Q: The target is a DUF4276 family protein from Archaea: MSSGSKEIVLIVEDAYGGEFFKRVLKRLNELGMLSRNVRLKRLSGRKNPIHVPYLCNSKLDRMILAASTSSPDTIIVVYDGDGPSTYHKRFNDAKSHIPKNIKTSVRVFLFEYEIEEWICRSLGITWDTKPSDELKRKIRYKKSLLPTYADKLDFDKLKRNCKSFRKFLEILEE

The starting minibinder is: GKSKSKSKANLTPEELAEDAELAAADDLAEAGGLDVDRIFELMLRAERRGNREATRRLRDVFLQRLEEESYNGGSSSSAASQ

In silico complex, binder last:
Amino acid sequence: MSSGSKEIVLIVEDAYGGEFFKRVLKRLNELGMLSRNVRLKRLSGRKNPIHVPYLCNSKLDRMILAASTSSPDTIIVVYDGDGPSTYHKRFNDAKSHIPKNIKTSVRVFLFEYEIEEWICRSLGITWDTKPSDELKRKIRYKKSLLPTYADKLDFDKLKRNCKSFRKFLEILEE
Amino acid sequence: GKSKSKSKANLTPEELAEDAELAAADDLAEAGGLDVDRIFELMLRAERRGNREATRRLRDVFLQRLEEESYNGGSSSSAASQ
Repeated sequence: MSSGSKEIVLIVEDAYGGEFFKRVLKRLNELGMLSRNVRLKRLSGRKNPIHVPYLCNSKLDRMILAASTSSPDTIIVVYDGDGPSTYHKRFNDAKSHIPKNIKTSVRVFLFEYEIEEWICRSLGITWDTKPSDELKRKIRYKKSLLPTYADKLDFDKLKRNCKSFRKFLEILEE
Repeated sequence: GKSKSKSKANLTPEELAEDAELAAADDLAEAGGLDVDRIFELMLRAERRGNREATRRLRDVFLQRLEEESYNGGSSSSAASQ
């Protein structure tokens, strides 16, 4: 009996992250990178991924509970870590919003810096403080281009050299 | 686990009253007559009752309302009047 696809809800910090992750998941499925396909659970009339900016994370617990009512296999909460000095604080803050008795699997995933670190790692671009600033300087990157770069990610390179990408794959495989 | 949604024939009088309240609240929430905290509580009530349709509709309204609050500056009040 086929278990079929894994169905998830993504809660994302970045305004353009929703379309970015839609394209990343589509590519991962098409390339067979995972043991089973991972699909975004359809939320009737509403977009999945759900966009929740960090400044609004005081509502994250209710967003997680609301998402859980759609019975996904996993809810993944995605935020930027913003570098070493803030990573653990942002991780702990996001984790603190997971309801203790929730039955749905909920995972917190942070980029080490920003979602753009996957673009930099794919292109061999190093950064000092912010991947996005370096992309702006080197390739005239703008935030609105983020989803188009999902198609340009080098998944083999990311799997070898990018800790956050490996962790993301691990969460999808669970 | 078996779905908890029920036909109306299996509901207690108390559950029927709650379903009627949920149906009215769903319409009111769509019209903007309930605050987001109340919509959330009603969504969870609908889920406990196995009312999948009310849960879906209230979840959609709740998520839309929270999204709108996030973009309107994050203050408690989204001024519907302008």

A: Every structure and every effect on binding here is a computational prediction, not a measurement.

Q: Would swapping the binder's leucine 63 to isoleucine and serine 70 to methionine help or hurt?

A: Help, by prediction, so this becomes the template, the design that further swaps build on. Ile63 keeps the target's Ile50 and Met63 and adds Lys47. Binder Ser70 only grazes target Cys56, whereas Met70 lies against Val52, Pro53, Cys56 and Lys59. Covering that largely nonpolar patch may help, though neither swap is isolated.

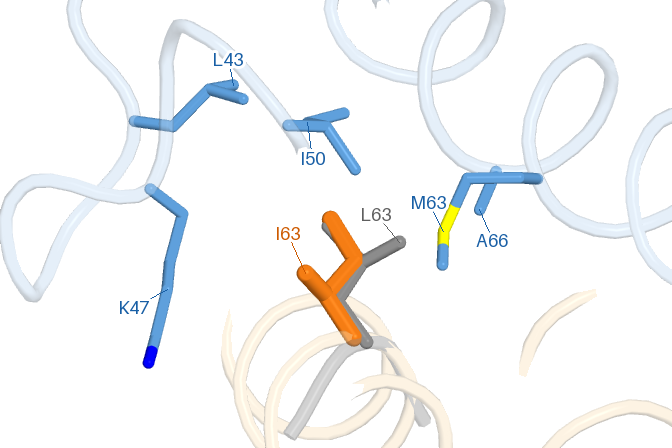
Leucine 63 (gray) to isoleucine (orange), with target residues including Lys47, Ile50 and Met63 in blue. Throughout, dashed lines are the polar contacts of just the one model drawn; the text counts only contacts that most of the models share.

Q: With glutamate 47 to aspartate and phenylalanine 62 to tyrosine, is binding stronger or weaker?

A: Neither; it is predicted to match the template, which stays. The shorter acid still reaches target Thr69, and either ring rests on target Arg62 and Ala66.

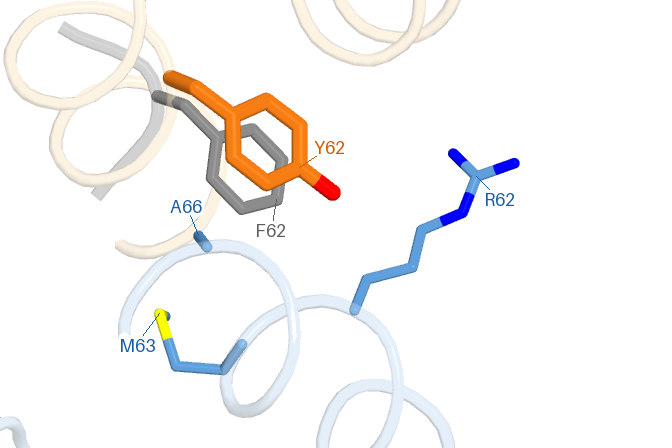
Phenylalanine 62 to tyrosine, beside target Arg62, Met63 and Ala66.

Q: Is binding lost with leucine 66 to phenylalanine and glutamate 69 to leucine?

A: No, modelled binding is preserved, and the template stands. Phe66 adds target Arg62 to Lys59 and Met63, while Leu69 lets go of Lys59, so the effects may cancel.

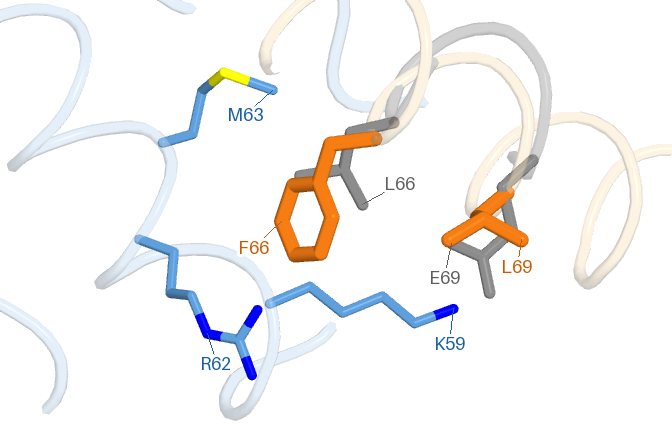
Leucine 66 to phenylalanine and glutamate 69 to leucine, near target Lys59, Arg62 and Met63.

Q: Is binding gained or reduced with phenylalanine 40 to glutamine?

A: Gained, computationally, making this the template. Both side chains touch target Leu65 from the binder's second helix, but glutamine hydrogen-bonds to target Arg62 where the ring only leans on it. A polar partner probably suits that arginine. Nearby contacts also shift, with binder Leu44 now meeting target Leu65.

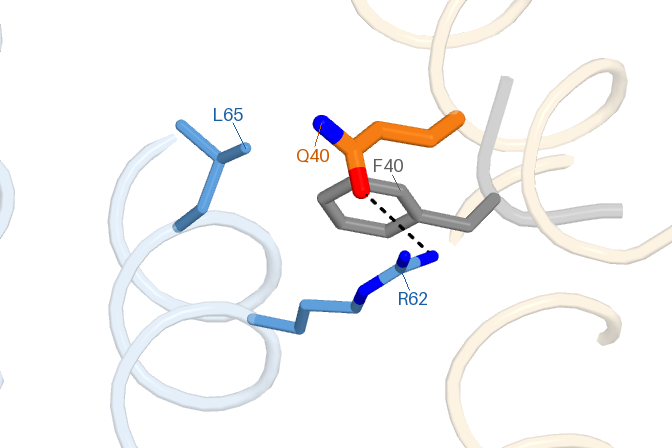
Phenylalanine 40 to glutamine, beside target Arg62 and Leu65.

Q: Are glutamate 47 to glutamine and methionine 70 to serine positive, negative or null for affinity?

A: Negative, by prediction, so both are dropped. Gln47 still touches target Thr69, but serine gives up target Val52 and Lys59, keeping only Cys56. That lost packing is the likelier cause.

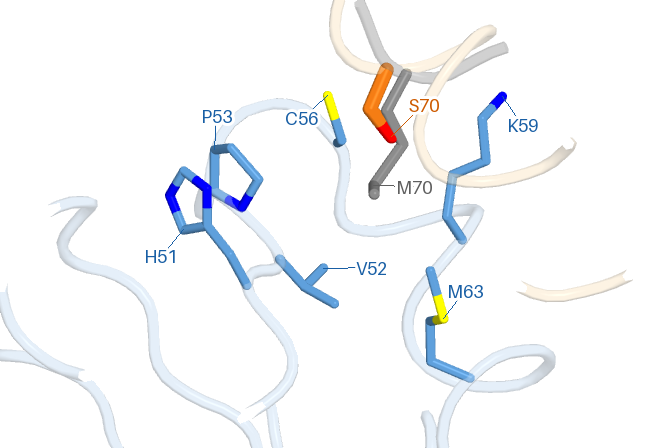
Methionine 70 to serine, near target Val52, Cys56 and Lys59.

Q: What is arginine 56 to asparagine likely to do?

A: Likely nothing to predicted binding, and the template keeps arginine. Either residue meets Ser44 in a target loop, so that contact seems not to need a charge.

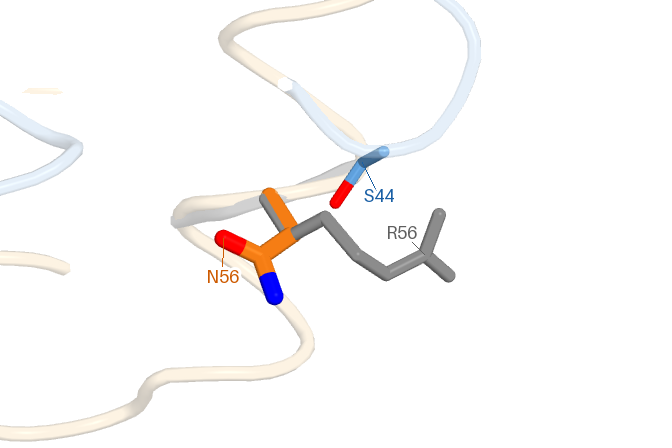
Arginine 56 to asparagine, beside target Ser44.

Q: Would aspartate 60 to glutamine with methionine 70 to tyrosine help or hurt?

A: Hurt, in the prediction, so neither is kept. Gln60 adds target Ser44 to Arg46, and Tyr70 adds target Pro53 and Met63, so lost contacts don't explain it. Removing the negative charge beside Arg46 may cost something, or a rigid ring may fit less well than flexible methionine.

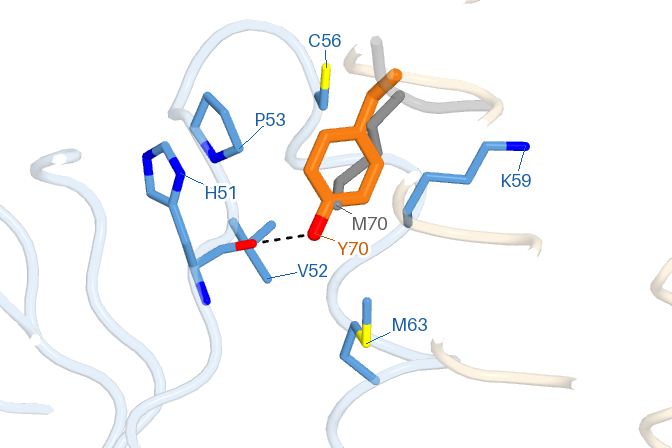
Methionine 70 to tyrosine, near target Val52, Pro53, Cys56, Lys59 and Met63.

Q: Does glutamate 47 to asparagine make a stronger or weaker binder?

A: Neither; it is modelled on par with the template, which stays. The neutral amide meets target Thr69 just as the acid does.

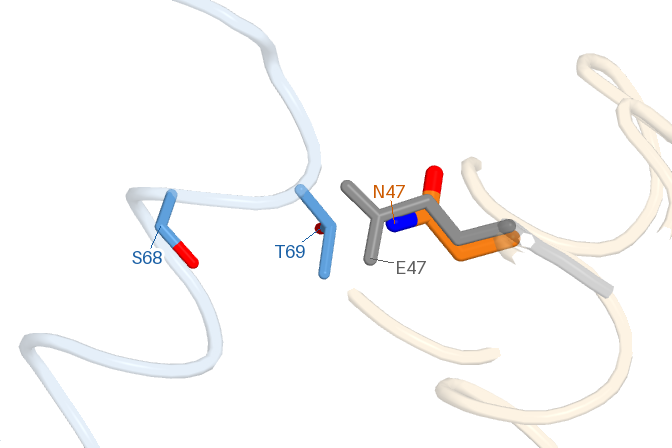
Glutamate 47 to asparagine, beside target Ser68 and Thr69.

Q: Is binding lost with aspartate 37 to isoleucine and glutamate 47 to serine?

A: Yes, predicted binding falls sharply, and the pair is discarded. The binder can no longer be placed reliably. Isoleucine cannot reproduce Asp37's salt bridge to target Arg62, the main suspect given position 47's tolerance so far, though serine may also fall short of target Thr69.

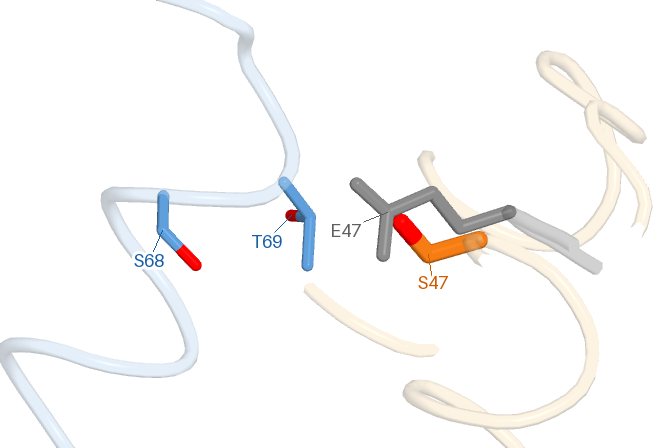
Glutamate 47 to serine, near target Ser68 and Thr69.

Q: Is binding gained or reduced with aspartate 37 to serine and glutamine 40 to arginine?

A: Greatly reduced, by prediction, so the template holds. No dependable pose emerges. Target Arg62 would lose its salt-bridge and hydrogen-bond partners and face another positive charge, so either swap could be responsible.

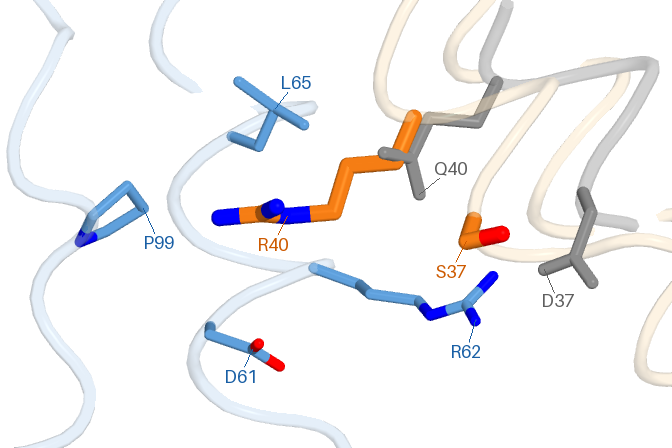
Aspartate 37 to serine and glutamine 40 to arginine, overlaid on the earlier pose near target Asp61, Arg62 and Leu65.

Q: How does aspartate 26 to alanine rate: positive, negative or null?

A: Positive for predicted affinity, and it joins the template. Neither residue steadily touches the target, so contacts offer no explanation. Alanine favors helices and may steady the binder's first helix.

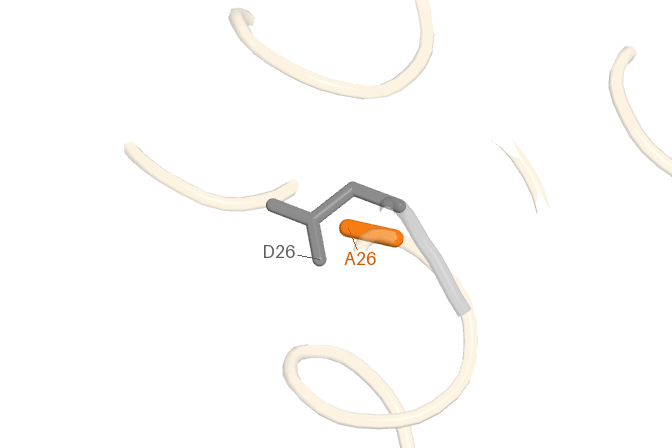
Aspartate 26 to alanine, with no target residue close enough to show.

Q: What is methionine 43 to serine likely to do?

A: Likely diminish binding greatly, the prediction says, so methionine stays. It reaches from the second helix onto target Ala66 and Thr69. Small, polar serine probably cannot cover that surface, and the variant's placement is uncertain.

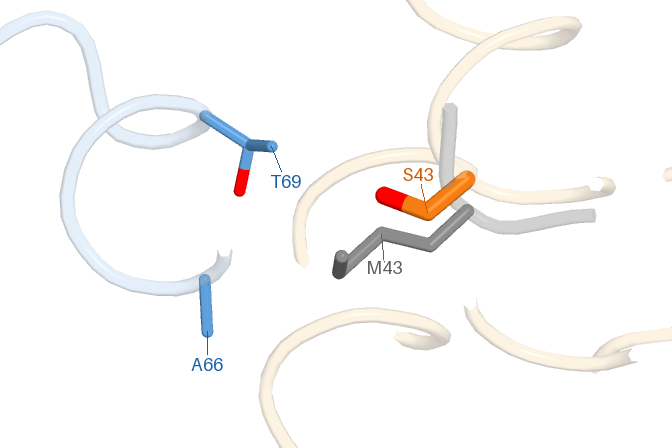
Methionine 43 to serine, overlaid on the earlier pose beside target Ala66 and Thr69.

Q: Would leucine 44 to threonine with arginine 59 to leucine help or hurt?

A: Hurt badly, as modelled, with no trustworthy pose, so neither carries forward. In the template, Leu44 touches target Leu65, while Arg59 lies on target Ala66 and Ser70 and hydrogen-bonds to Thr69's backbone and side chain. A leucine side chain cannot make those bonds, though threonine may share the blame.

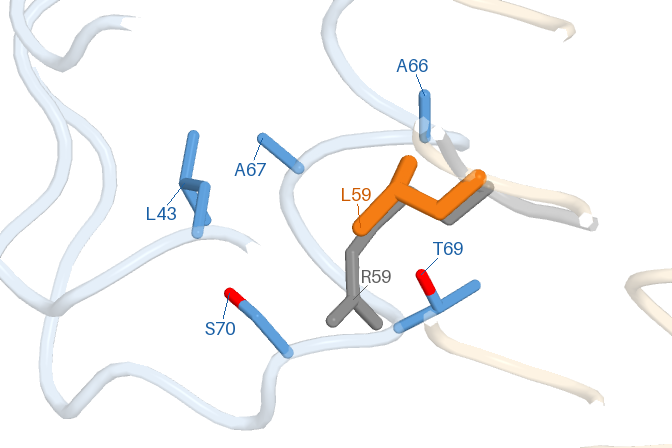
Arginine 59 to leucine, near target Ala66, Thr69 and Ser70.

Q: Is the phenylalanine 62 to leucine variant stronger or weaker?

A: About level in predicted binding, leaving the template alone. Leucine loses target Arg62 but keeps Ala66, suggesting that a smaller nonpolar group suffices.

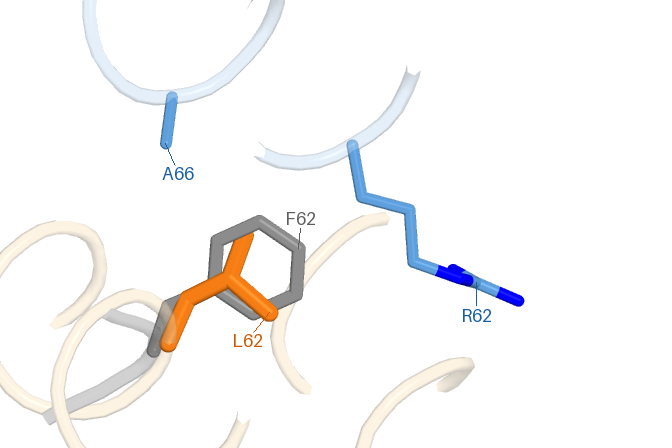
Phenylalanine 62 to leucine, beside target Arg62 and Ala66.

Q: Is binding lost with lysine 2 to serine and arginine 49 to alanine?

A: No, it is expected to hold, and the template is unchanged. Position 2, in a loop, and position 49, in the second helix, make no lasting target contact before or after.

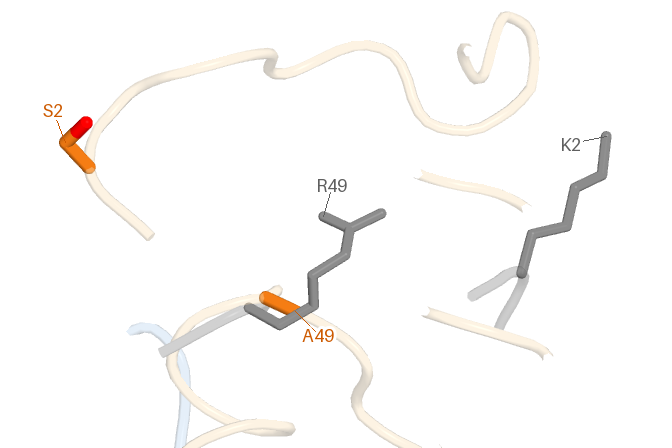
Lysine 2 to serine and arginine 49 to alanine, with the old binder overlaid on the new pose and no target residue nearby.

Q: Is binding gained or reduced with aspartate 60 to glutamine and leucine 66 to tyrosine?

A: Reduced steeply, by prediction, so both are rejected. The template's Asp60 meets target Ser44 and Arg46, and its Leu66 sits against target Lys59, Arg62 and Met63; the variant's pose is unreliable. Gln60 appears in two losing rounds, which casts suspicion on it, but tyrosine's hydroxyl may also fit poorly.

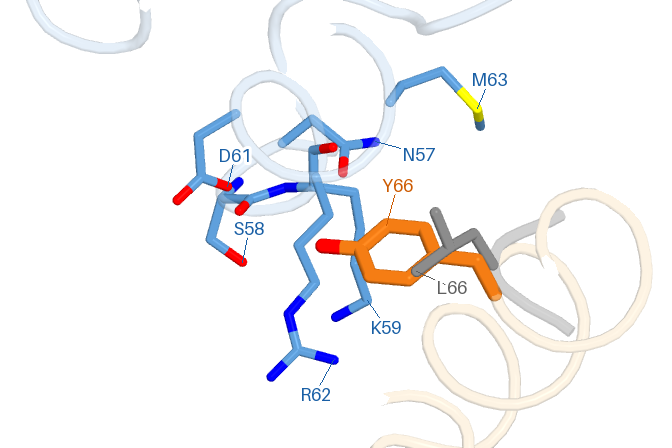
Leucine 66 to tyrosine, overlaid on the earlier pose near target Lys59, Arg62 and Met63.

Q: Are glutamate 47 to glutamine and arginine 59 to serine positive, negative or null?

A: Strongly negative for computed affinity, so the template remains. Gln47 keeps target Thr69, but Ser59 only brushes Ala66 and Thr69, without arginine's hydrogen bonds. That loss probably dominates, even though binder Thr55 now reaches Thr69.

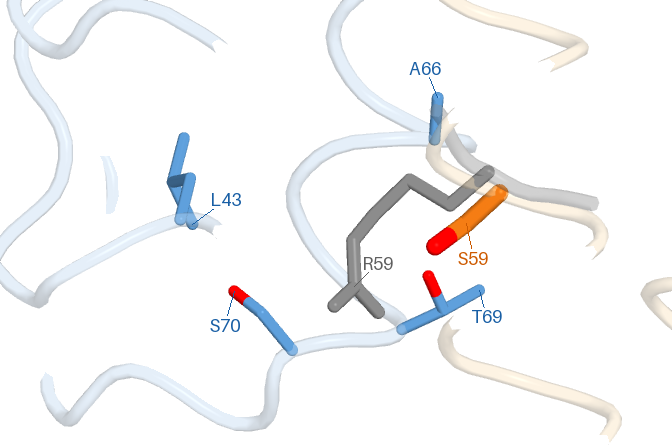
Arginine 59 to serine, near target Ala66, Thr69 and Ser70.

Q: What are glutamate 47 to asparagine and arginine 56 to asparagine likely to do together?

A: Likely enhance predicted binding, giving a new template. They still touch target Thr69 and Ser44, respectively, while binder Asp60 now contacts target Gly45 and hydrogen-bonds to its backbone. Each swap alone is neutral on an earlier template, so together they may let that loop settle closer.

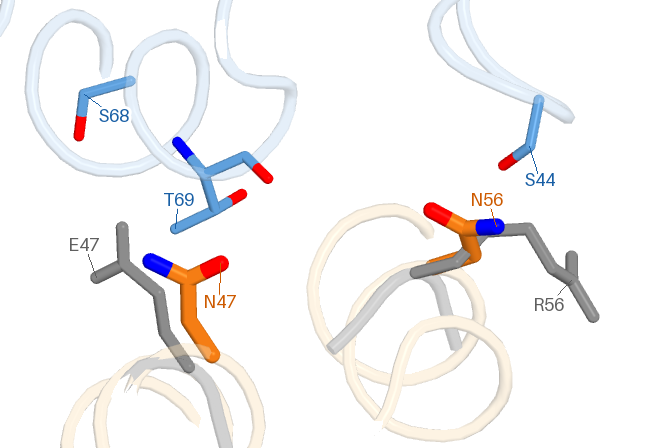
Glutamate 47 and arginine 56 to asparagine, near target Ser44, Ser68 and Thr69.

Q: Which design ranks highest overall?

A: This last template, predicted to bind far better than the start, with Ala26, Gln40, Asn47, Asn56, Ile63 and Met70: GKSKSKSKANLTPEELAEDAELAAAADLAEAGGLDVDRIQELMLRANRRGNREATNRLRDVFIQRLEEEMYNGGSSSSAASQ

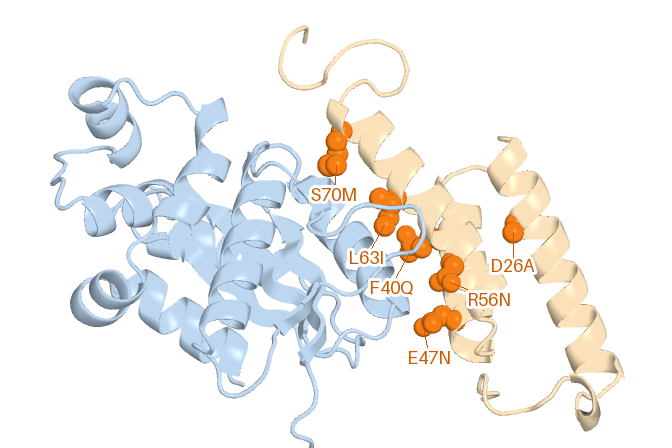
The final complex, with the target pale blue, the binder pale orange and changed side chains as orange spheres.

Q: What does this target want from a binder?

A: The predictions favor two helices gripping the target's helix from Lys59 to Ser70. On one, they favor an acid at 37 and an amide at 40 facing target Arg62, plus a long nonpolar side chain at 43. On the other, they favor arginine at 59 bonding to target Thr69, probably aspartate at 60 beside the target's Ser44 to Arg46 loop, nonpolar packing at 62, 63 and 66, and methionine at 70. The evidence is cleanest for 40 and 43, where single swaps change the outcome.

Binder positions 47, 56 and 62 allow some variety, with paired asparagines preferred at the first two. The predictions argue against shrinking 43, 59 or 70 to serine, or removing the acid that faces target Arg62.